Designing a minibinder against a toprim domain-containing protein

A binder at this site must cover aromatic and aliphatic side chains while accommodating the charged groups and exposed backbone beside them. Burying nonpolar surface is generally favorable, but a polar group that loses its water needs a new partner. The target is a toprim domain-containing protein from Ruminococcus, possibly a single domain of it, and the binder has 71 residues in three helices. Every structure and outcome here is computed, with no binding measurements behind it.

Target sequence: MGVGSLSDVLFVFEAFIDLFSFITLYQLDENWHTYNYIALGGLNLEALKKCVEDYPHIKKIYICTDNDINSSDGKNHGQDFAKKAQKLFQVKYKTEIITPKLKDWNEILKQRSQSYGK

Starting binder: MSEEKTFDELLDEMQKNDEKLTKEFRNMMKGEGSDDFLDVLREMIKNSSPEQKEIAERMYKAAEILIKLNR

Folding the sequences together gives this model.
């Protein structure tokens, strides 16, 4: 699911709830509502490729996929995807990985709503 | 229904129903959905502690603007 505007900045998430939680948490600056946001519906590199092909004005990509530090298979699929995507897209785009300090941005939102240490 | 839930229970429900939440937002962005989600957030803002109120207000603003960007 994608939400976009005239900005050349794109934020990439795995699911809509993460996208929504991230925006709720940070509202990065007065122009946050002009940025482009996409939820891939999973770790789908081809969906990201299609997105930037369809929106050629994008020049900066923030890769904000999950931090699967306690996954059942011992793999951090979200961060592995982020590294793979960054390596692929850094040739043509400015890229940056933004890693949530918990499993995902929704978990951070839940923690924030309960106050620190609670 | 949602007016009786704690803030944490609402966030957990939203996470468990991600597909439903996505569909509701898509419909609202087309101008076809109900304002139930925004009404829930307005009630949460009214009934929340000061810390939760600030977050609930950010949620409302984010939802409102995301809806408007696609109309």
């Amino acid at each position: 699911m994608g939400v976009g505007s005239l900005s050349d900045v794109l934020f990439v998430f795995e699911a809509f709830i993460d996208l929504f939680s991230f925006i709720t948490l940070y509202q990065l600056d007065e122009n946050w509502h002009t940025y482009n946001y996409i939820a891939l519906g999973g770790l789908n590199l081809e969906a990201l490729k299609k997105c930037v092909e369809d929106y050629p004005h994008i020049k900066k990509i923030y890769i904000c996929t999950d931090n699967d530090i306690n996954s059942s298979d011992g793999k951090n699929h979200g961060q592995d995807f982020a590294k793979k995507a960054q390596k692929l897209f850094q040739v043509k785009y400015k890229t940056e990985i933004i890693t949530p300090k918990l499993k995902d941005w929704n978990e951070i939102l839940k923690q924030r709503s309960q106050s620190y240490g609670k | 229904m949602s007016e009786e839930k704690t803030f944490d229970e609402l966030l957990d429900e939203m996470q468990k129903n991600d597909e439903k939440l996505t569909k509701e937002f898509r419909n609202m962005m087309k101008g076809e959905g109900s304002d139930d989600f925004l009404d829930v957030l307005r009630e949460m803002i009214k009934n929340s502690s000061p810390e939760q109120k600030e977050i609930a207000e950010r949620m409302y603003k984010a939802a409102e603007i995301l809806i408007k960007l696609n109309r």

Each design makes one or more swaps in the parent, the best binder so far, and is compared with it.

Design 1. The swap is I to D at position 55, in the third helix, where isoleucine packs against target R112. This design is predicted to bind much worse, and no reliable complex emerges. Although aspartate could in principle pair with arginine, the position probably needs nonpolar bulk more than charge.

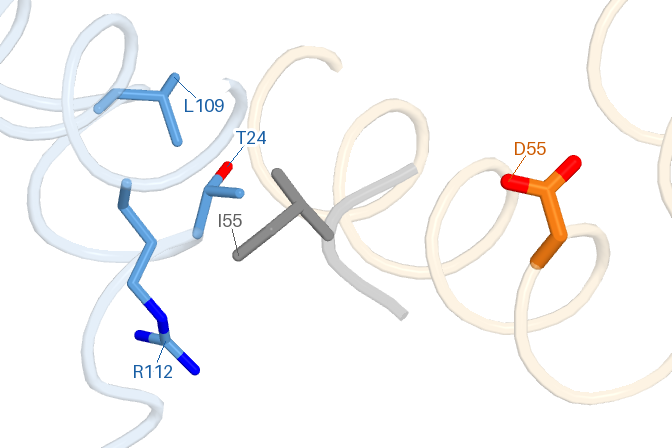
I to D at position 55 near target T24, L109 and R112, overlaid on the parent's pose, with the old side chain gray, the new one orange and target residues blue. The close-ups each come from a single predicted structure, whose polar contacts are dashed; a bond that most other predictions lack is treated as absent in the text.

Design 2. R to M at position 26 accompanies L to V at position 66. The arginine, in the first helix, only grazes target M1, while the leucine, in the third, rests on target V3 and I23. Predicted binding is greatly reduced, and the binder's placement becomes uncertain. Valine's shorter reach and lower helix propensity may be responsible, though the swaps cannot be separated.

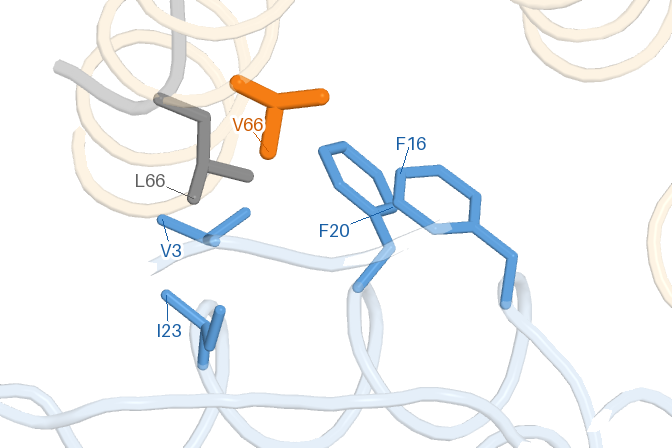
L to V at position 66, with target V3, F16, F20 and I23.

Design 3. D to E at position 8 lengthens a first-helix side chain that hydrogen-bonds to target S113 and Q114. Predicted binding is essentially unchanged, so the parent stays. The glutamate merely brushes Q114, suggesting that those hydrogen bonds contribute little.

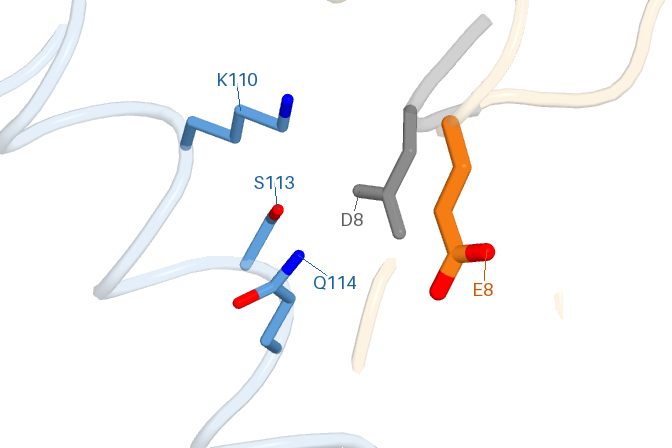
D to E at position 8, with target K110, S113 and Q114.

Design 4. R to N at position 26 comes with R to S at position 58. Binder R26 skims target M1. Binder R58, in the third helix, packs on target T24 and Q27, hydrogen-bonds to Q27 and the L25 backbone, and lies near the like-charged R112. The pair is expected neither to help nor to hurt, and is not kept. Asparagine lightly touches target M1 and G2, and serine T24 and Q27. Relief of charge repulsion may offset the lost contacts.

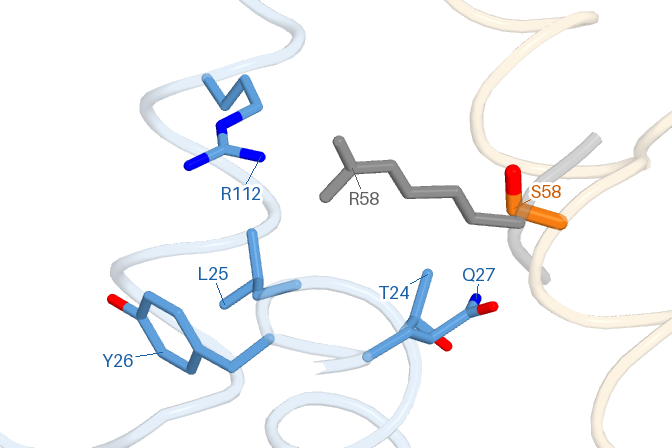
R to S at position 58, with target T24, L25, Y26, Q27 and R112.

Design 5. The same arginines, one by target M1 and the other on T24 and Q27, become aromatic: R to Y at position 26 and R to F at position 58. The design is predicted to bind worse and has no dependable pose. A rigid ring at 58 may fit poorly against this partly polar patch, but either swap could contribute.

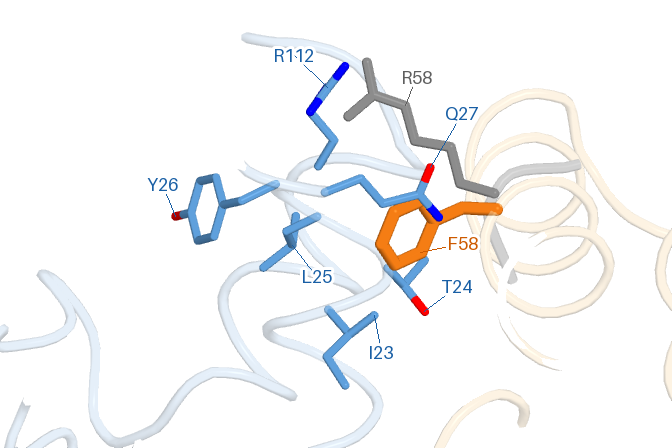
R to F at position 58, overlaid on the parent's pose, with target T24, L25, Q27 and R112.

Design 6. I to R at position 55 joins M to K at position 59. The isoleucine contacts target R112, and the methionine, a helical turn away, covers target F20 and T24. Together the swaps are predicted to diminish binding sharply, leaving no clear binding mode. Positive charges are probably costly both against a nonpolar ring and beside an arginine.

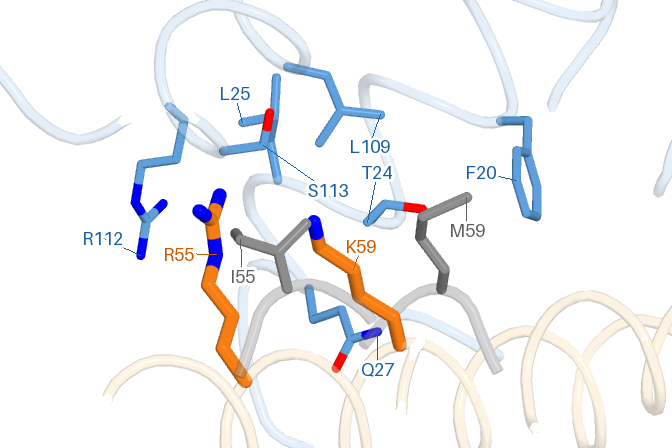
I to R at position 55 and M to K at position 59, overlaid on the parent's pose, with target F20, T24, L109 and R112.

Design 7. T to Q at position 22 is paired with R to Y at position 26. In the first helix, the threonine packs on target M1 and the arginine just reaches it. Predicted binding is improved, and this becomes the parent. Binder Q22 packs on target F16, while the tyrosine has no persistent target contact. Elsewhere, binder D18 gains F16, Q52 gains S113 and I55 gains L109, although binder M14 leaves F20 and M29 leaves M1. The helices may sit better overall, but neither swap can take sole credit.

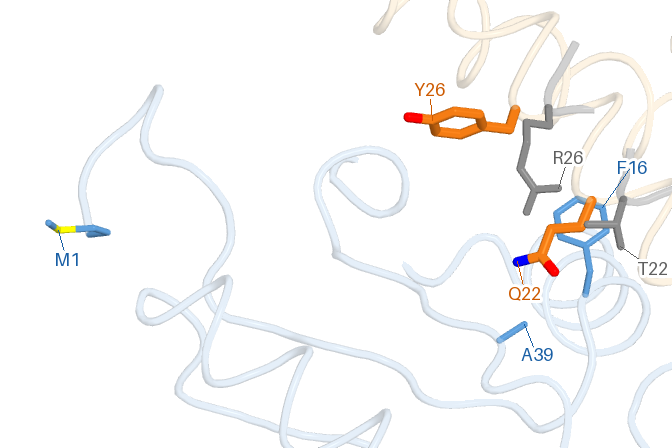
T to Q at position 22 and R to Y at position 26, with target M1, F16 and A39.

Design 8. D to F at position 18 and F to M at position 25 both alter the first helix. The aspartate packs on target A15 and F16 and hydrogen-bonds to the backbone of F16 and I17; the phenylalanine lies against F16. The pair is expected to hurt badly, and the model cannot place the binder with confidence. Phenylalanine at 18 would leave that backbone without a polar partner, and methionine at 25 gives up ring-to-ring packing.

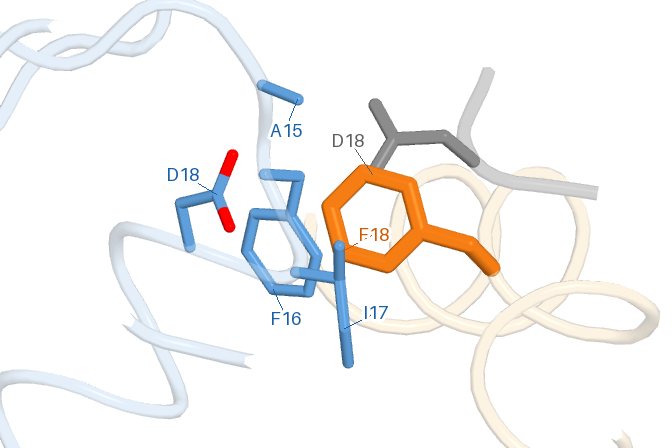
D to F at position 18, overlaid on the parent's pose, with target A15, F16 and I17.

Design 9. D to E at position 18 extends the residue bonded to the target's F16 and I17 backbone, while Q to T at position 22 restores the original residue beside F16. Predicted binding is reduced. Threonine still packs on F16, and glutamate contacts target A15 and I17 but makes no backbone hydrogen bonds. Their loss is a plausible cause, though reverting position 22 may also matter.

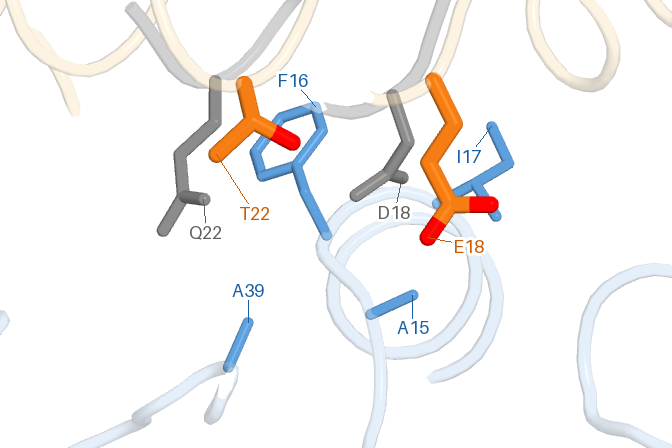
D to E at position 18 and Q to T at position 22, with target A15, F16, I17 and A39.

Design 10. The swaps are L to Y at position 41, a second-helix residue that grazes target F20, and L to Y at position 66, which in this parent packs on target W32. The design is predicted to bind far worse, with no settled pose. The larger rings may crowd the interface or the binder's own core.

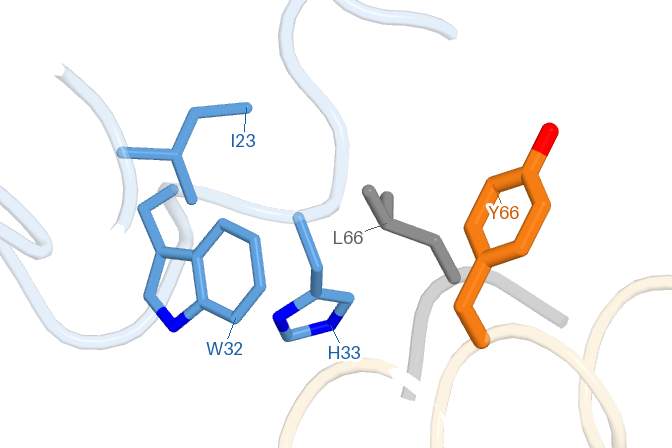
L to Y at position 66, overlaid on the parent's pose, with target I23, W32 and H33.

Design 11. Q to K at position 15 puts a positive charge in the first helix, where glutamine packs on target I17. The swap is predicted to boost binding and is carried forward. Lysine keeps the I17 contact and adds a salt bridge to target D104, while binder L41 now packs on F20. Lysine probably suits this spot because its hydrocarbon stem can lie on the isoleucine as its tip reaches the acid.

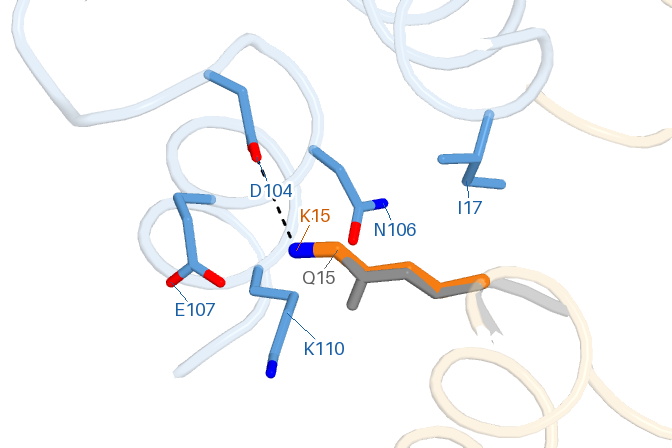
Q to K at position 15, with target I17, D104, N106, E107 and K110.

Design 12. M to R at position 14 comes with K to V at position 15. Both old residues pack on target I17, and the lysine also pairs with D104. Predicted binding is severely reduced, and no trustworthy complex forms. Arginine brings charge to a nonpolar contact, while valine cannot make the salt bridge; either could account for the loss.

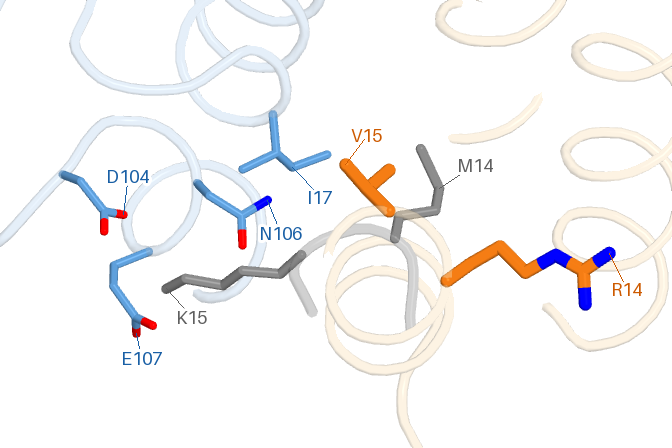
M to R at position 14 and K to V at position 15, overlaid on the parent's pose, with target I17, D104, N106 and E107.

Design 13. Q to R at position 22 replaces a residue lying on target F16, and S to G at position 49 changes a loop residue with no lasting target contact. This combination is predicted to bind much worse. Arginine still packs on F16 and glycine stays clear of the target, but binder F7 and Q52 lose target S113, and L41 loses F20. The local contacts do not explain so large a drop, though a looser loop might shift the helices.

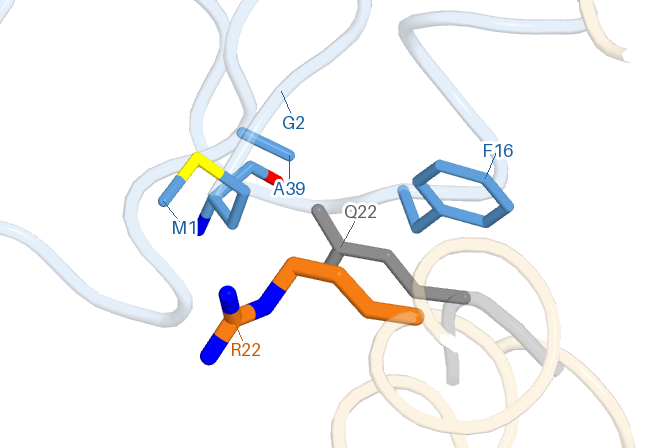
Q to R at position 22, with target M1, G2, F16 and A39.

Design 14. I to L at position 65 and L to R at position 66 change third-helix neighbors that both pack on target W32 and H33. The swaps are expected to hurt greatly, and the binder has no well-defined placement. A charge against this aromatic patch seems the likelier cause, although leucine's different branching could also matter.

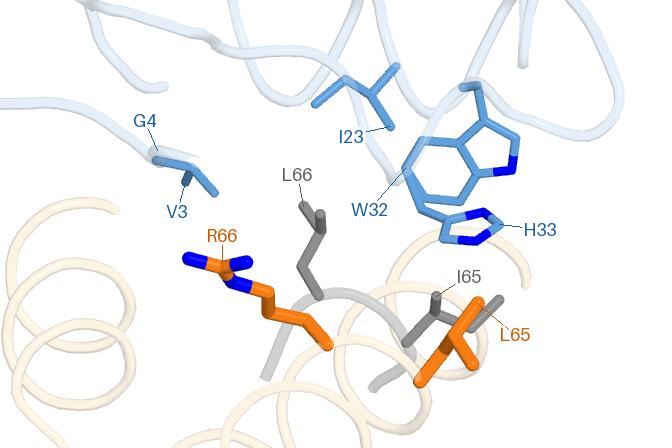
I to L at position 65 and L to R at position 66, overlaid on the parent's pose, with target I23, W32 and H33.

Design 15. M to K at position 29, a first-helix residue resting on target V3, is combined with L to M at position 66, which contacts W32 and H33. Predicted binding is about the same, and the parent is retained. Lysine only brushes target G2, while methionine packs on I23 and W32. A flexible nonpolar chain seems acceptable at 66, though opposing effects could be cancelling.

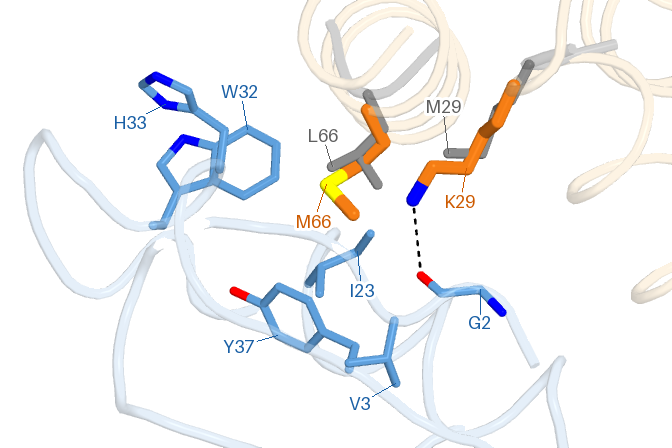
M to K at position 29 and L to M at position 66, with target G2, V3, I23, W32 and H33.

Design 16. D to Q at position 12 neutralizes a first-helix residue that forms a salt bridge with target K110. Predicted binding is effectively unchanged, and the swap is left behind. Glutamine has no regular target contact, so the bridge probably adds little, as is common for ion pairs exposed to water.

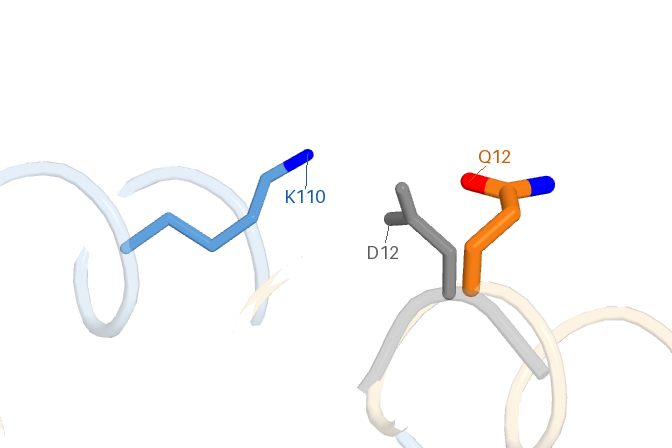
D to Q at position 12, with target K110.

Design 17. D to Q at position 18 accompanies L to M at position 66. The aspartate packs on target A15 and F16 and bonds to the F16 and I17 backbone, and the leucine contacts W32 and H33. This design is predicted to bind better and replaces the parent. Glutamine keeps the backbone hydrogen bonds and packs on both F16 and I17, while methionine extends its contacts to target Y37. Binder M14 regains F20, but K15 loses its bridge to D104. A neutral amide may be easier to bury than an acid, though neither swap is tested alone.

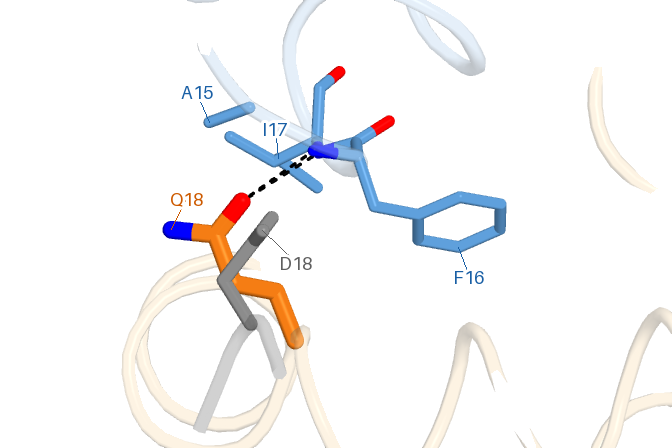
D to Q at position 18, with target A15, F16 and I17.

Design 17 is the best overall and is predicted to bind far better than the starting binder, with a confidently modelled interface. It carries K15, Q18, Q22, Y26 and M66, and its Y26 now packs on target M1 and G2 and hydrogen-bonds to the G2 backbone.

Final binder: MSEEKTFDELLDEMKKNQEKLQKEFYNMMKGEGSDDFLDVLREMIKNSSPEQKEIAERMYKAAEIMIKLNR

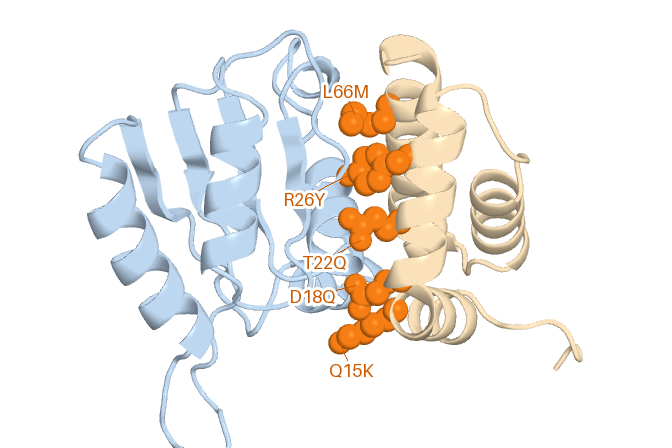
The final complex, with the target pale blue, the binder pale orange and side chains that differ from the start as orange spheres.

The predictions favor a broad nonpolar face for this target. Binder L21, F25 and F37 cover target F16, while M14, F37, L41, M59 and A63 surround F20. Binder I55 lies against target L109 and R112, and I65 and M66 meet W32 and H33. At 66, leucine or methionine is preferred to valine, tyrosine or arginine, although all those swaps have companions.

The favored polar residues also pack: glutamine at 18 bonds to the target's F16 and I17 backbone, glutamine at 22 lies on F16, and lysine at 15 rests on I17 near D104. Tyrosine at 26, introduced together with Q22, covers the start of the target chain. The polar contacts at binder positions 8, 12 and 58 appear dispensable. The predictions argue against aspartate at 55 and, from paired swaps, against charges at 14, 59 and 66, bulky rings at 41 and 58, and any residue at 18 that abandons the backbone hydrogen bonds.